Side-chain swaps in a minibinder against a SleB domain-containing cell wall hydrolase

Target, a cell wall hydrolase SleB domain-containing protein from unclassified Caudoviricetes: MNRHGWLGWVVFWGIITILVSSESEASTITPPPYSDMKGKPLSSIECLAVNAYMEGRSESDMANIMIMATVINRVNDPRHKANTICDVIFYPHAYSWTNDGKSDKIVNIEQYRRLYRLAEKFLLNKKMFISISEGVDHYHKVGHKTNWNYRVLDYVGRFDDHVFYRWKK

Starting binder, 63 residues: MSFEDFNPEEQEEFSALKALFRRLFRRLRSRGGSPDQRREFRRAREDLISYFLSVSEASRARR

Predicted structure:
Amino acid sequence: MNRHGWLGWVVFWGIITILVSSESEASTITPPPYSDMKGKPLSSIECLAVNAYMEGRSESDMANIMIMATVINRVNDPRHKANTICDVIFYPHAYSWTNDGKSDKIVNIEQYRRLYRLAEKFLLNKKMFISISEGVDHYHKVGHKTNWNYRVLDYVGRFDDHVFYRWKK
Amino acid sequence: MSFEDFNPEEQEEFSALKALFRRLFRRLRSRGGSPDQRREFRRAREDLISYFLSVSEASRARR
Repeated sequence: MNRHGWLGWVVFWGIITILVSSESEASTITPPPYSDMKGKPLSSIECLAVNAYMEGRSESDMANIMIMATVINRVNDPRHKANTICDVIFYPHAYSWTNDGKSDKIVNIEQYRRLYRLAEKFLLNKKMFISISEGVDHYHKVGHKTNWNYRVLDYVGRFDDHVFYRWKK
Repeated sequence: MSFEDFNPEEQEEFSALKALFRRLFRRLRSRGGSPDQRREFRRAREDLISYFLSVSEASRARR
């Protein structure tokens, strides 16, 4: 009785070569799902991009820079309890989209990617944009009524449909 | 990644826009500013931001 079972197992060892290809990271900029936004470790860029999408996706890049500047000015303001970009955005009642119980799904992926890249530019040049923002920390849409005490606010400017203010010093 | 990423012509123009903005800002804060002076200041801010965004886009196209 001839046993040649050892001859049949040698041949298949030489074929396991897995090619690892690096794909472009630019094509992987995707919006986080809503469940990942709340209390998840989003990057500062992601938090700014998501908030700009919800607050200003129909606005110009210039208006969205001013929206992003309000976040940084609130981070730097001791009157606010939150001290990171993401904590400012998700602080209760700071931005209505975070608390309204609606589906806040980002459906326009290319607009999100545009705002992600804008947030990246903003943070790389943060000192400049904060300097020219005049300390904006409040805004509302044109025609929207607020319950604010405008005597403690300075008008800073209007960008598209958003009107910007700051606390008086 | 900021001012150093600009070419010489871009750096010169951006520096001029920054200088104008700073001059108008100082004047506005020292005197409170007339309606015309406030509009001039807001225009200078918009021009500065707009130029930065245009150079940033041009710089991306060069990469």

The site is a largely helical surface of the target, where Met62, Met128, Phe129 and Ile132 form a nonpolar patch, bordered by Glu134 on one side and Arg117, Lys121 and Asn125 on the other. The binder lays its second helix across this patch, with phenylalanines of its first helix alongside. All complexes described here are modeled, so both structures and binding outcomes are predictions rather than measurements. Each mutant is compared with the parent sequence, the best design up to that point, and swaps are always in the binder.

The first mutant changes isoleucine 49 to valine, in the second helix, where the isoleucine rests against target Met62 and Ile132. The result is a predicted gain, and this becomes the parent sequence. Val49 keeps both partners, while binder Lys18 and Leu48 now reach target Met128 and Phe52 reaches target Lys121; a few other contacts lapse. A shorter branched side chain may let the helix settle more comfortably on the patch.

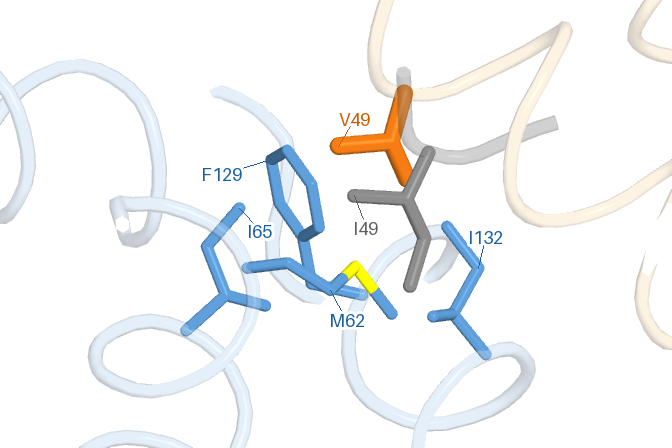
Isoleucine 49 to valine, with the old side chain gray, the new one orange and target Met62, Ile65, Phe129 and Ile132 blue. In every panel, a dashed line is a polar contact in that particular model; only those that persist from model to model count as bonds in the text.

The next mutant combines glutamate 4 to glutamine, phenylalanine 21 to isoleucine, arginine 38 to asparagine and leucine 48 to aspartate. Glu4 has no steady partner, Phe21 lies on target Ser131 and Ile132, Arg38 forms a salt bridge with target Glu134, and Leu48 touches target Met128. A large loss is predicted, and the binder cannot be placed reliably. Removing the salt bridge and putting a carboxylate beside a methionine are both plausible causes.

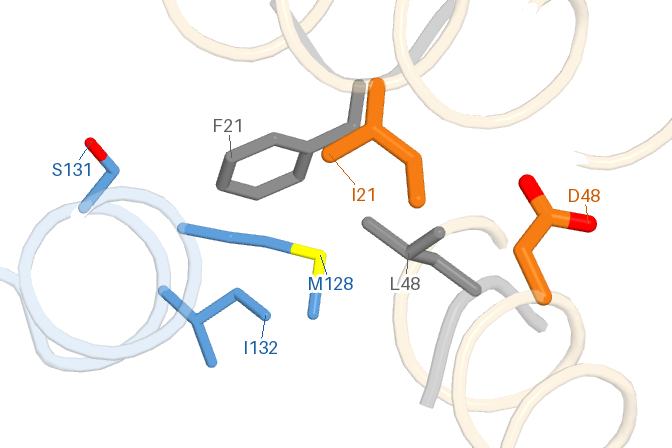
Phenylalanine 21 to isoleucine and leucine 48 to aspartate, near target Met128, Ser131 and Ile132.

Phenylalanine 41 to isoleucine, leucine 48 to glutamine, phenylalanine 52 to methionine and arginine 60 to phenylalanine all fall in the second helix. On the target, Phe41 meets Glu134, Leu48 meets Met128, Phe52 spans Lys121, Asn125 and Phe129, and Arg60 sits near the like-charged Arg117. The combination is computed to be strongly unfavorable, with no dependable binding mode. Shedding two rings and a leucine probably thins the nonpolar face too far.

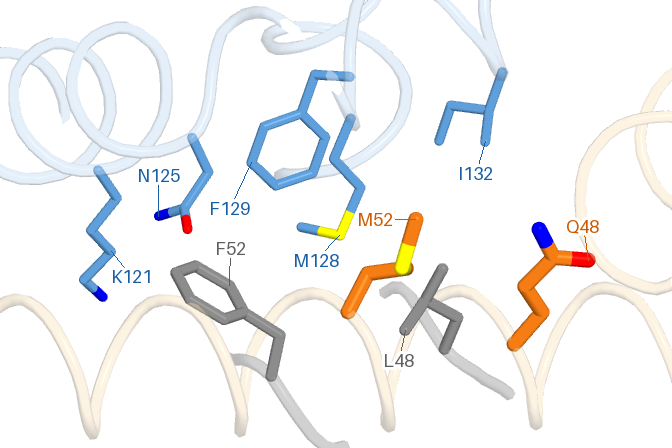
Phenylalanine 52 to methionine and leucine 48 to glutamine, beside target Lys121, Asn125, Met128, Phe129 and Ile132.

Serine 2 to arginine and phenylalanine 3 to valine alter the N-terminal loop, while arginine 42 to asparagine and glutamate 46 to threonine alter the second helix. Among the old residues, Glu46 grazes target Met62 and the rest make no lasting contact. This mutant is expected to be a stronger binder and becomes the parent sequence. Arg2 now lies against target Leu124, and Met1 and Val3 form backbone hydrogen bonds with target Asn125, while Asn42 and Thr46 stay free. The newly anchored terminus may explain the gain, although no swap is isolated.

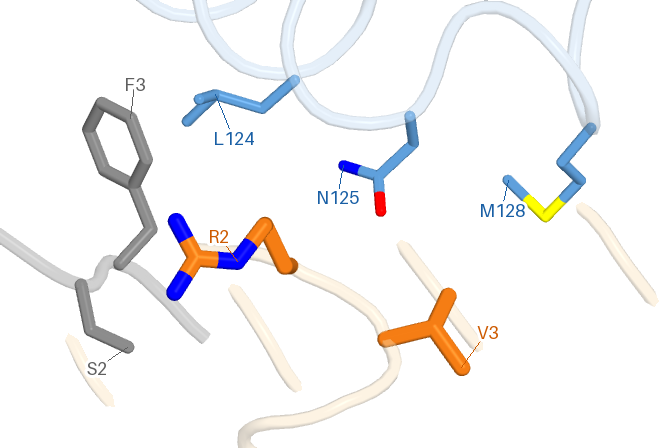
Phenylalanine 3 to valine and serine 2 to arginine, with target Leu124, Asn125 and Met128.

Phenylalanine 21 to aspartate replaces a first-helix ring that leans on target Ile132. Predicted binding is essentially unchanged, and the parent sequence is kept. Asp21 finds no partner and binder Phe14 and Phe25 lose theirs, but binder Arg38 and Asn42 hydrogen-bond to the backbone of target Val156. The ring appears dispensable, perhaps because the second helix compensates.

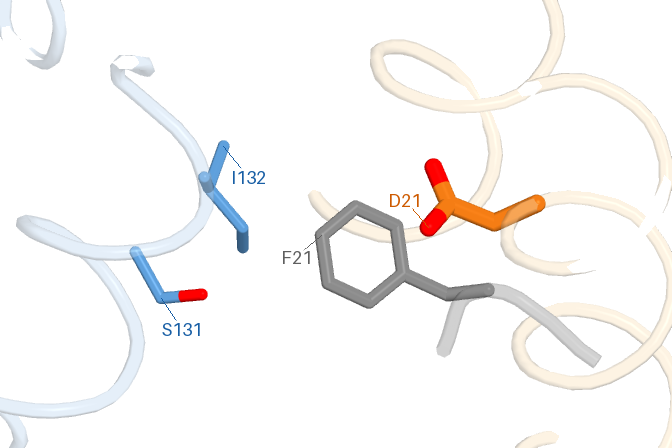
Phenylalanine 21 to aspartate, near target Ser131 and Ile132.

Another mutant carries valine 3 to arginine, glutamate 4 to lysine, phenylalanine 41 to leucine and phenylalanine 52 to tyrosine. Val3 bonds through the backbone to target Asn125, Glu4 is free, Phe41 touches target Glu134, and Phe52 nestles among target Lys121, Asn125, Met128 and Phe129. The set is computed to be neutral and is not adopted. Tyr52 preserves the ring's contacts and adds a hydrogen bond to the backbone of target Lys121, whereas Arg3 and Leu41 only brush the target. Small gains and losses may cancel.

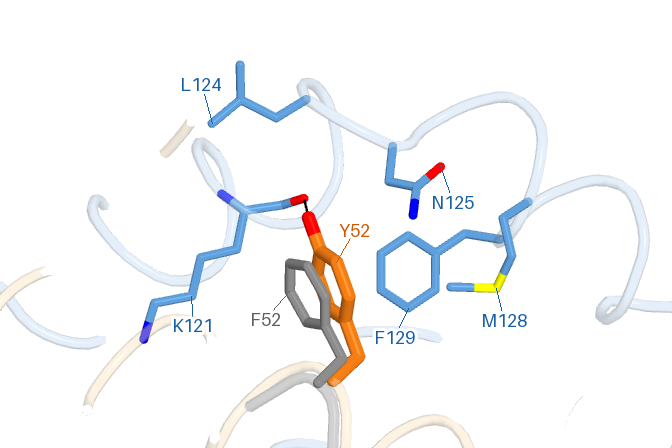
Phenylalanine 52 to tyrosine, among target Lys121, Leu124, Asn125, Met128 and Phe129.

Arginine 38 to tyrosine, arginine 45 to glutamate and leucine 53 to phenylalanine are tried together. Both arginines form salt bridges with target Glu134; Arg45 also lies along target Met62, Ile132 and Phe159 and hydrogen-bonds to the Ile132 backbone. Leu53 touches target Asp61. The predicted loss is large, and no credible complex emerges. The likely reason is that Glu134 loses its positive partners and faces another carboxylate.

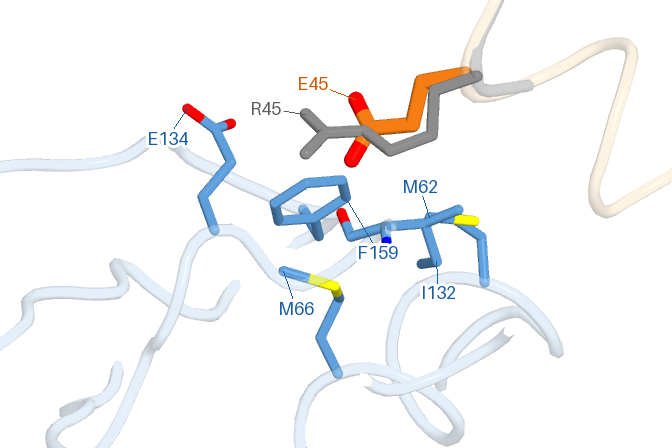
Arginine 45 to glutamate, with target Met62, Met66, Ile132, Glu134 and Phe159.

The following mutant joins glutamate 4 to lysine, phenylalanine 41 to tryptophan, arginine 45 to leucine and arginine 60 to phenylalanine. Glu4 is unengaged, Phe41 and Arg45 converge on target Glu134, and Arg60 rests against target Arg117. It is expected to be a much weaker binder. The binder shifts, with Trp41 on target Val156, Gly157 and Phe159 and Phe60 out of contact. Leu45 keeps the arginine's nonpolar partners, but the salt bridges from both positions 45 and 38 disappear, which the new packing apparently cannot offset.

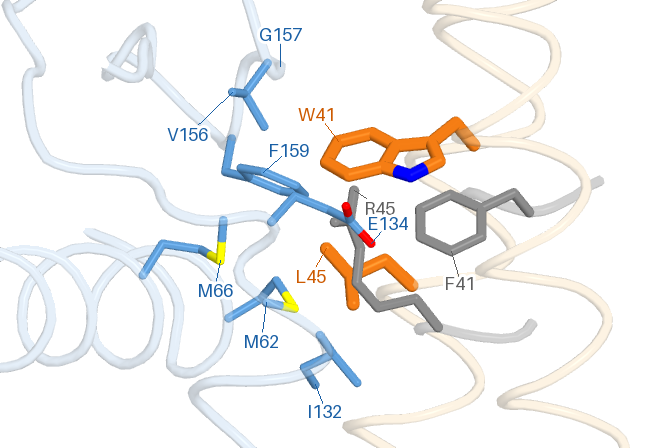
Arginine 45 to leucine and phenylalanine 41 to tryptophan, near target Met62, Ile132, Glu134, Val156 and Phe159.

Phenylalanine 14 to glycine, phenylalanine 41 to tyrosine, valine 49 to alanine and phenylalanine 52 to arginine involve both helices. On the target, Phe14 and Phe52 share Met128, Phe41 touches Glu134, and Val49 sits on Met62 and Ile132. These swaps are computed to be highly unfavorable, leaving the binder's position uncertain. Glycine and alanine offer little packing, and an arginine near target Lys121 could be repelled.

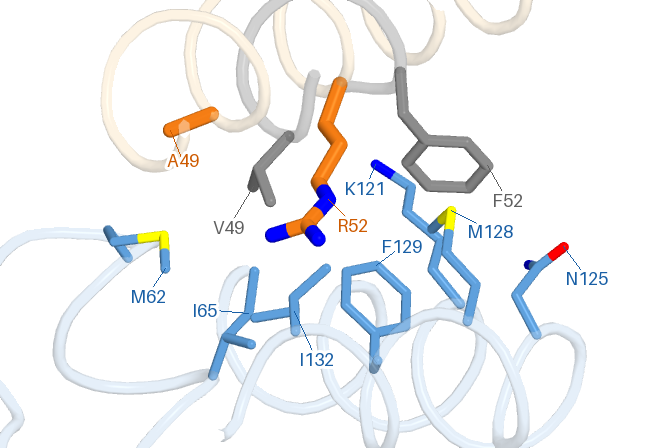
Phenylalanine 52 to arginine and valine 49 to alanine, with target Met62, Lys121, Met128, Phe129 and Ile132.

Next come arginine 2 to alanine, arginine 45 to lysine, leucine 48 to serine and phenylalanine 52 to isoleucine. Arg2 contacts target Leu124, Arg45 pairs with target Glu134, Leu48 skims target Ile132, and Phe52 reaches from target Lys121 to Phe129. A large predicted loss follows. In the shifted complex, Lys45 retains the salt bridge and backbone hydrogen bond but leaves target Met62 and Phe159, Ile52 misses target Lys121, and the N-terminal hydrogen bonds are gone. Keeping the charge at position 45 thus seems insufficient when so much else loosens.

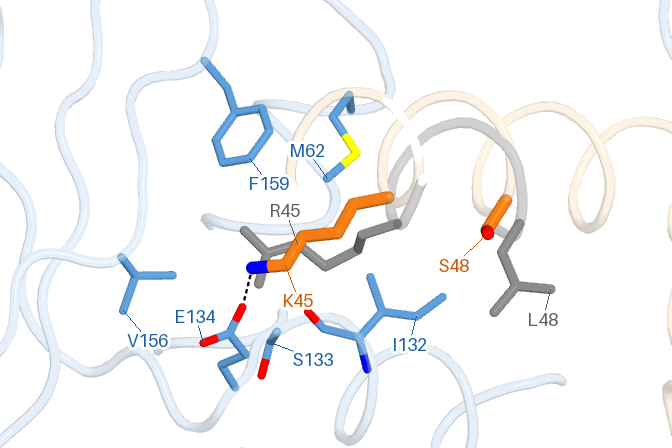
Arginine 45 to lysine and leucine 48 to serine, near target Met62, Ile132, Glu134 and Phe159.

Lysine 18 to arginine, threonine 46 to tyrosine and arginine 62 to alanine change helical positions with no steady hold on the target. The trio is computed to be favorable and is carried forward as the parent sequence. None of the new side chains engages the target either, so the contacts do not explain the gain.

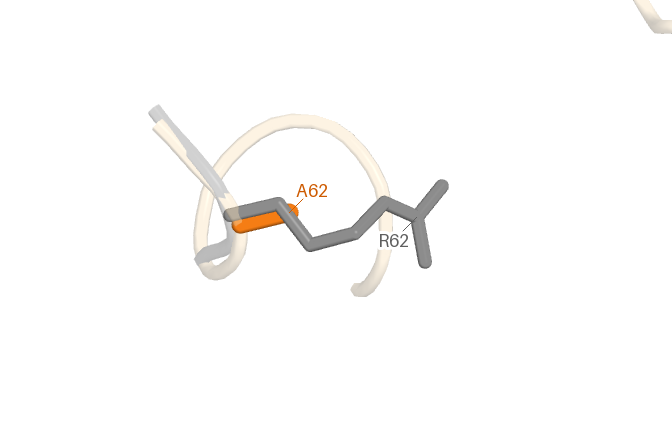
Binder arginine 62 to alanine, with no target residue close enough to be drawn.

Valine 3 to aspartate, arginine 18 to methionine, phenylalanine 52 to tryptophan and arginine 63 to isoleucine make up the next mutant. Val3 bonds to target Asn125, Arg18 is free, Phe52 occupies its site by target Met128 and Phe129, and Arg63 brushes target Ile18, Leu19 and Ser22. A much weaker binder is expected. Trp52 keeps the same neighbors, but Asp3 and Ile63 detach and binder Arg45 leaves target Phe159. The bulkier ring or the loosened ends could be responsible.

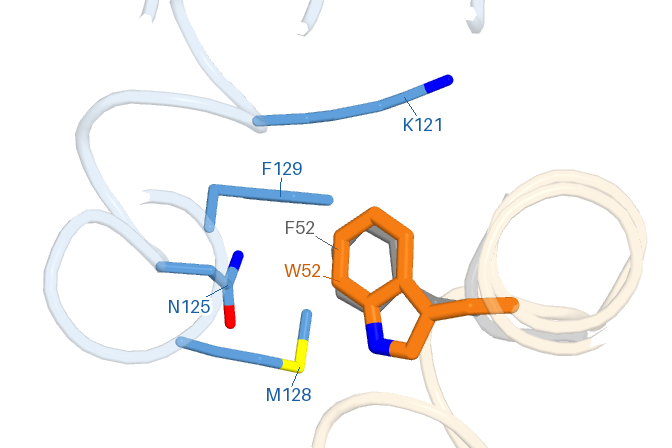
Phenylalanine 52 to tryptophan, among target Lys121, Asn125, Met128 and Phe129.

A further mutant has arginine 2 to tyrosine, phenylalanine 25 to tyrosine, phenylalanine 41 to histidine and phenylalanine 52 to threonine. Arg2 lies on target Leu124, Phe25 and Phe41 flank target Glu134, and Phe52 covers target Lys121, Asn125, Met128 and Phe129. The prediction is a large loss. The tyrosines preserve the old contacts and His41 hydrogen-bonds to Glu134, but Thr52 reaches only Met128 and binder Arg38 loses its salt bridge. Threonine is probably too small to stand in for the ring.

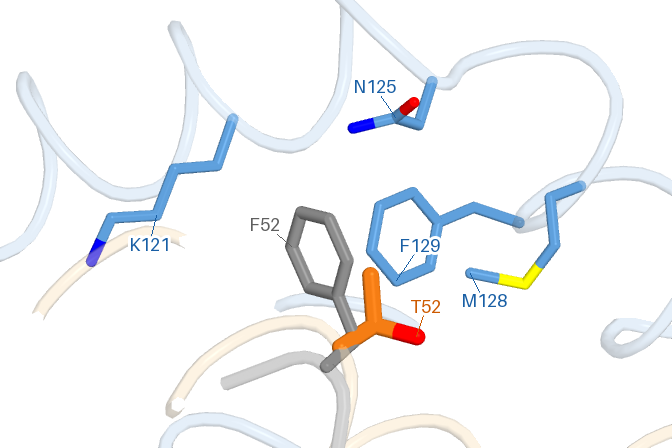
Phenylalanine 52 to threonine, with target Lys121, Asn125, Met128 and Phe129.

Arginine 45 to leucine is now made alone, at the residue that links target Glu134 and the Ile132 backbone with the nonpolar patch. The swap is computed to be strongly unfavorable. Leu45 still touches target Met62, Ile132 and Phe159, but can form neither the salt bridge nor the hydrogen bond. This points to the arginine's charged head as essential, and could account for the earlier mutant containing Leu45.

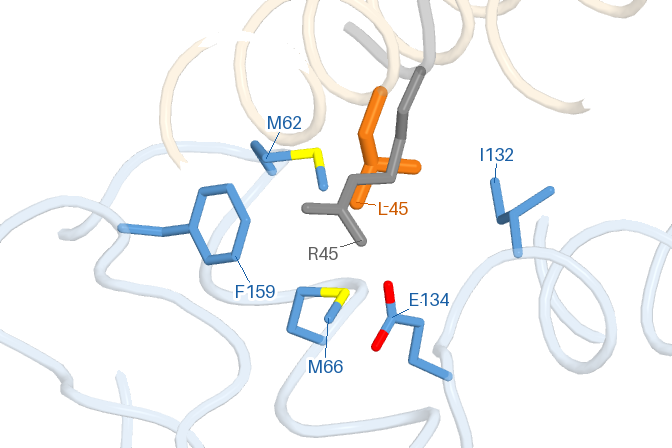
Arginine 45 to leucine, near target Met62, Met66, Ile132, Glu134 and Phe159.

Glutamate 4 to isoleucine, arginine 38 to serine and arginine 45 to glutamate replace a free loop residue and both salt-bridge partners of target Glu134. The mutant is expected to bind far more weakly, and its placement is unresolved. As before, Glu45 presumably repels the target carboxylate.

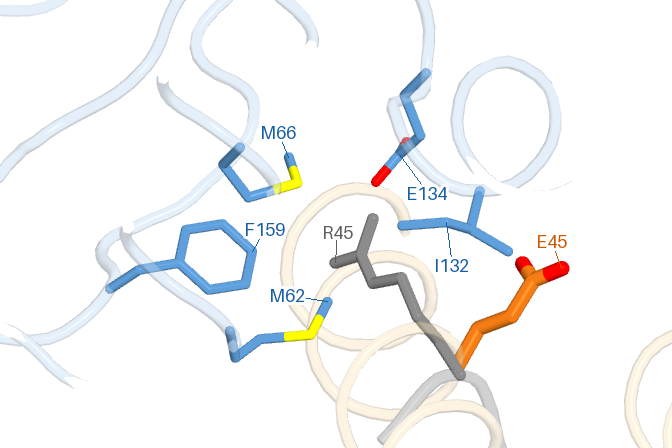
Arginine 45 to glutamate, beside target Met62, Met66, Ile132, Glu134 and Phe159.

Arginine 2 to valine, phenylalanine 14 to glutamate and arginine 63 to phenylalanine affect residues that touch target Leu124, target Met128 and, faintly, target Ile18, Leu19 and Ser22, respectively. Together they give a large predicted loss. The binder moves, Val2 and Glu14 make no stable contact, the N-terminal hydrogen bonds vanish, and Phe63 lands on target Met128. Losing the anchorage around Leu124 and Met128 may be what displaces it.

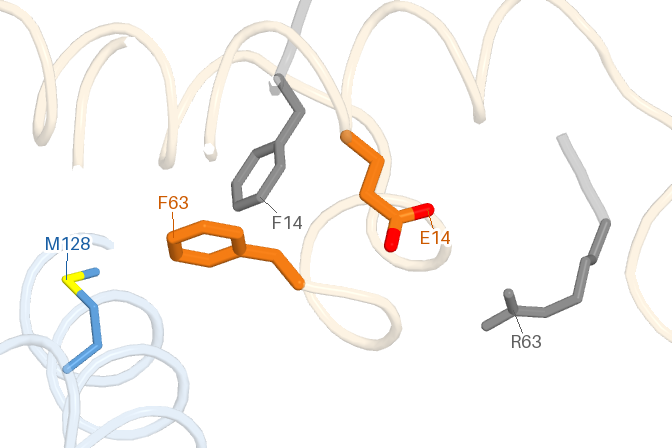
Arginine 63 to phenylalanine and phenylalanine 14 to glutamate, with target Met128.

Phenylalanine 25 to leucine removes a first-helix ring that rests on target Glu134. No appreciable change is predicted, so the parent sequence stands. Leu25 just grazes target Ser131, and binder Val3 picks up target Met128. The ring's contact seems to be peripheral.

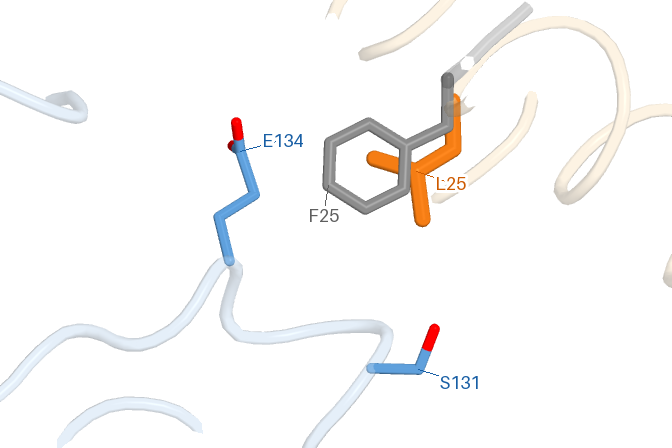
Phenylalanine 25 to leucine, near target Ser131 and Glu134.

Phenylalanine 21 to glutamine, arginine 38 to histidine and valine 49 to tryptophan are combined. Phe21 touches target Ile132, Arg38 pairs with target Glu134, and Val49 contacts target Met62 and Ile132. This mutant is expected to be a weaker binder. Gln21 stays on Ile132, His38 trades the salt bridge for target Tyr155, and Trp49 spreads onto target Ile65, Met66, Met128 and Phe129. However, binder Arg45, Phe52 and Arg60 each give up contact, suggesting that the large ring props the helix away; the missing salt bridge may also contribute.

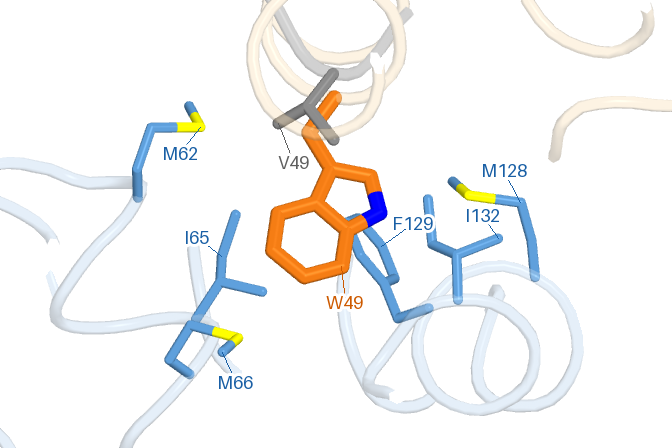
Valine 49 to tryptophan, among target Met62, Ile65, Met66, Met128, Phe129 and Ile132.

Methionine 1 to leucine, arginine 2 to phenylalanine, valine 49 to glutamate and phenylalanine 52 to isoleucine change the terminus and the second helix. Met1 and Arg2 hold target Asn125 and Leu124, while Val49 and Phe52 cover the nonpolar patch. The predicted loss is large, with no trustworthy arrangement of the two chains. Burying a carboxylate between target Met62 and Ile132 is probably costly, as is losing the ring at position 52.

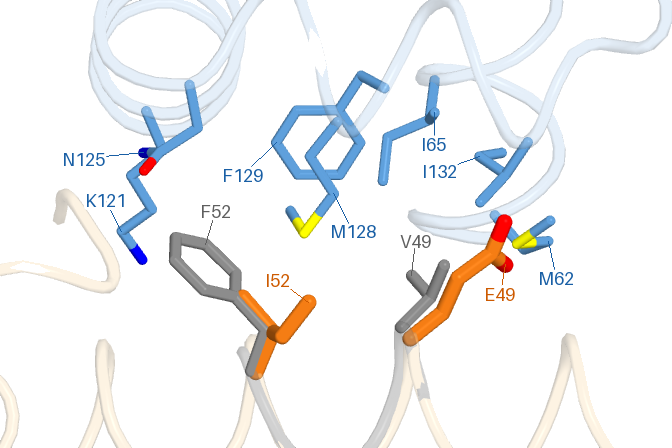
Phenylalanine 52 to isoleucine and valine 49 to glutamate, with target Met62, Lys121, Met128, Phe129 and Ile132.

The best design overall is the parent sequence established by the swaps at positions 18, 46 and 62. Relative to the start, it carries Arg2, Val3, Arg18, Asn42, Tyr46, Val49 and Ala62. Its interface is modeled with confidence, and it is expected to be a much stronger binder.

Its sequence: MRVEDFNPEEQEEFSALRALFRRLFRRLRSRGGSPDQRREFNRARYDLVSYFLSVSEASRAAR

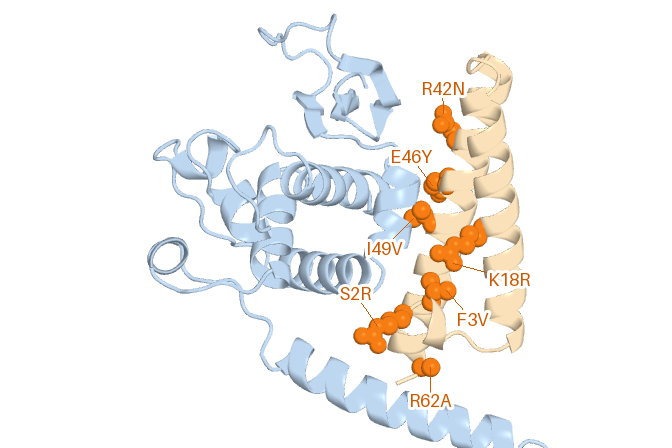
The final complex, with the target pale blue, the binder pale orange and side chains that differ from the start as orange spheres.

The predictions favor a binder whose second helix carries the interface. Position 45 calls for arginine, which lies along target Met62, Ile132 and Phe159 while bonding to Glu134 and the Ile132 backbone. Position 49 suits a compact nonpolar residue, with valine preferred to isoleucine, and position 52 suits phenylalanine or tyrosine against target Lys121, Asn125, Met128 and Phe129. Arg38 as a further partner for target Glu134, Phe14 on target Met128, and an N-terminus held at target Leu124 and Asn125 also appear worth keeping, although that evidence comes from combined swaps. Binder positions 21 and 25 are more forgiving. The predictions argue against a neutral or acidic residue at 45 and, less directly, against charge on the nonpolar patch, tryptophan at 49 or 52, and any nonaromatic side chain at 52.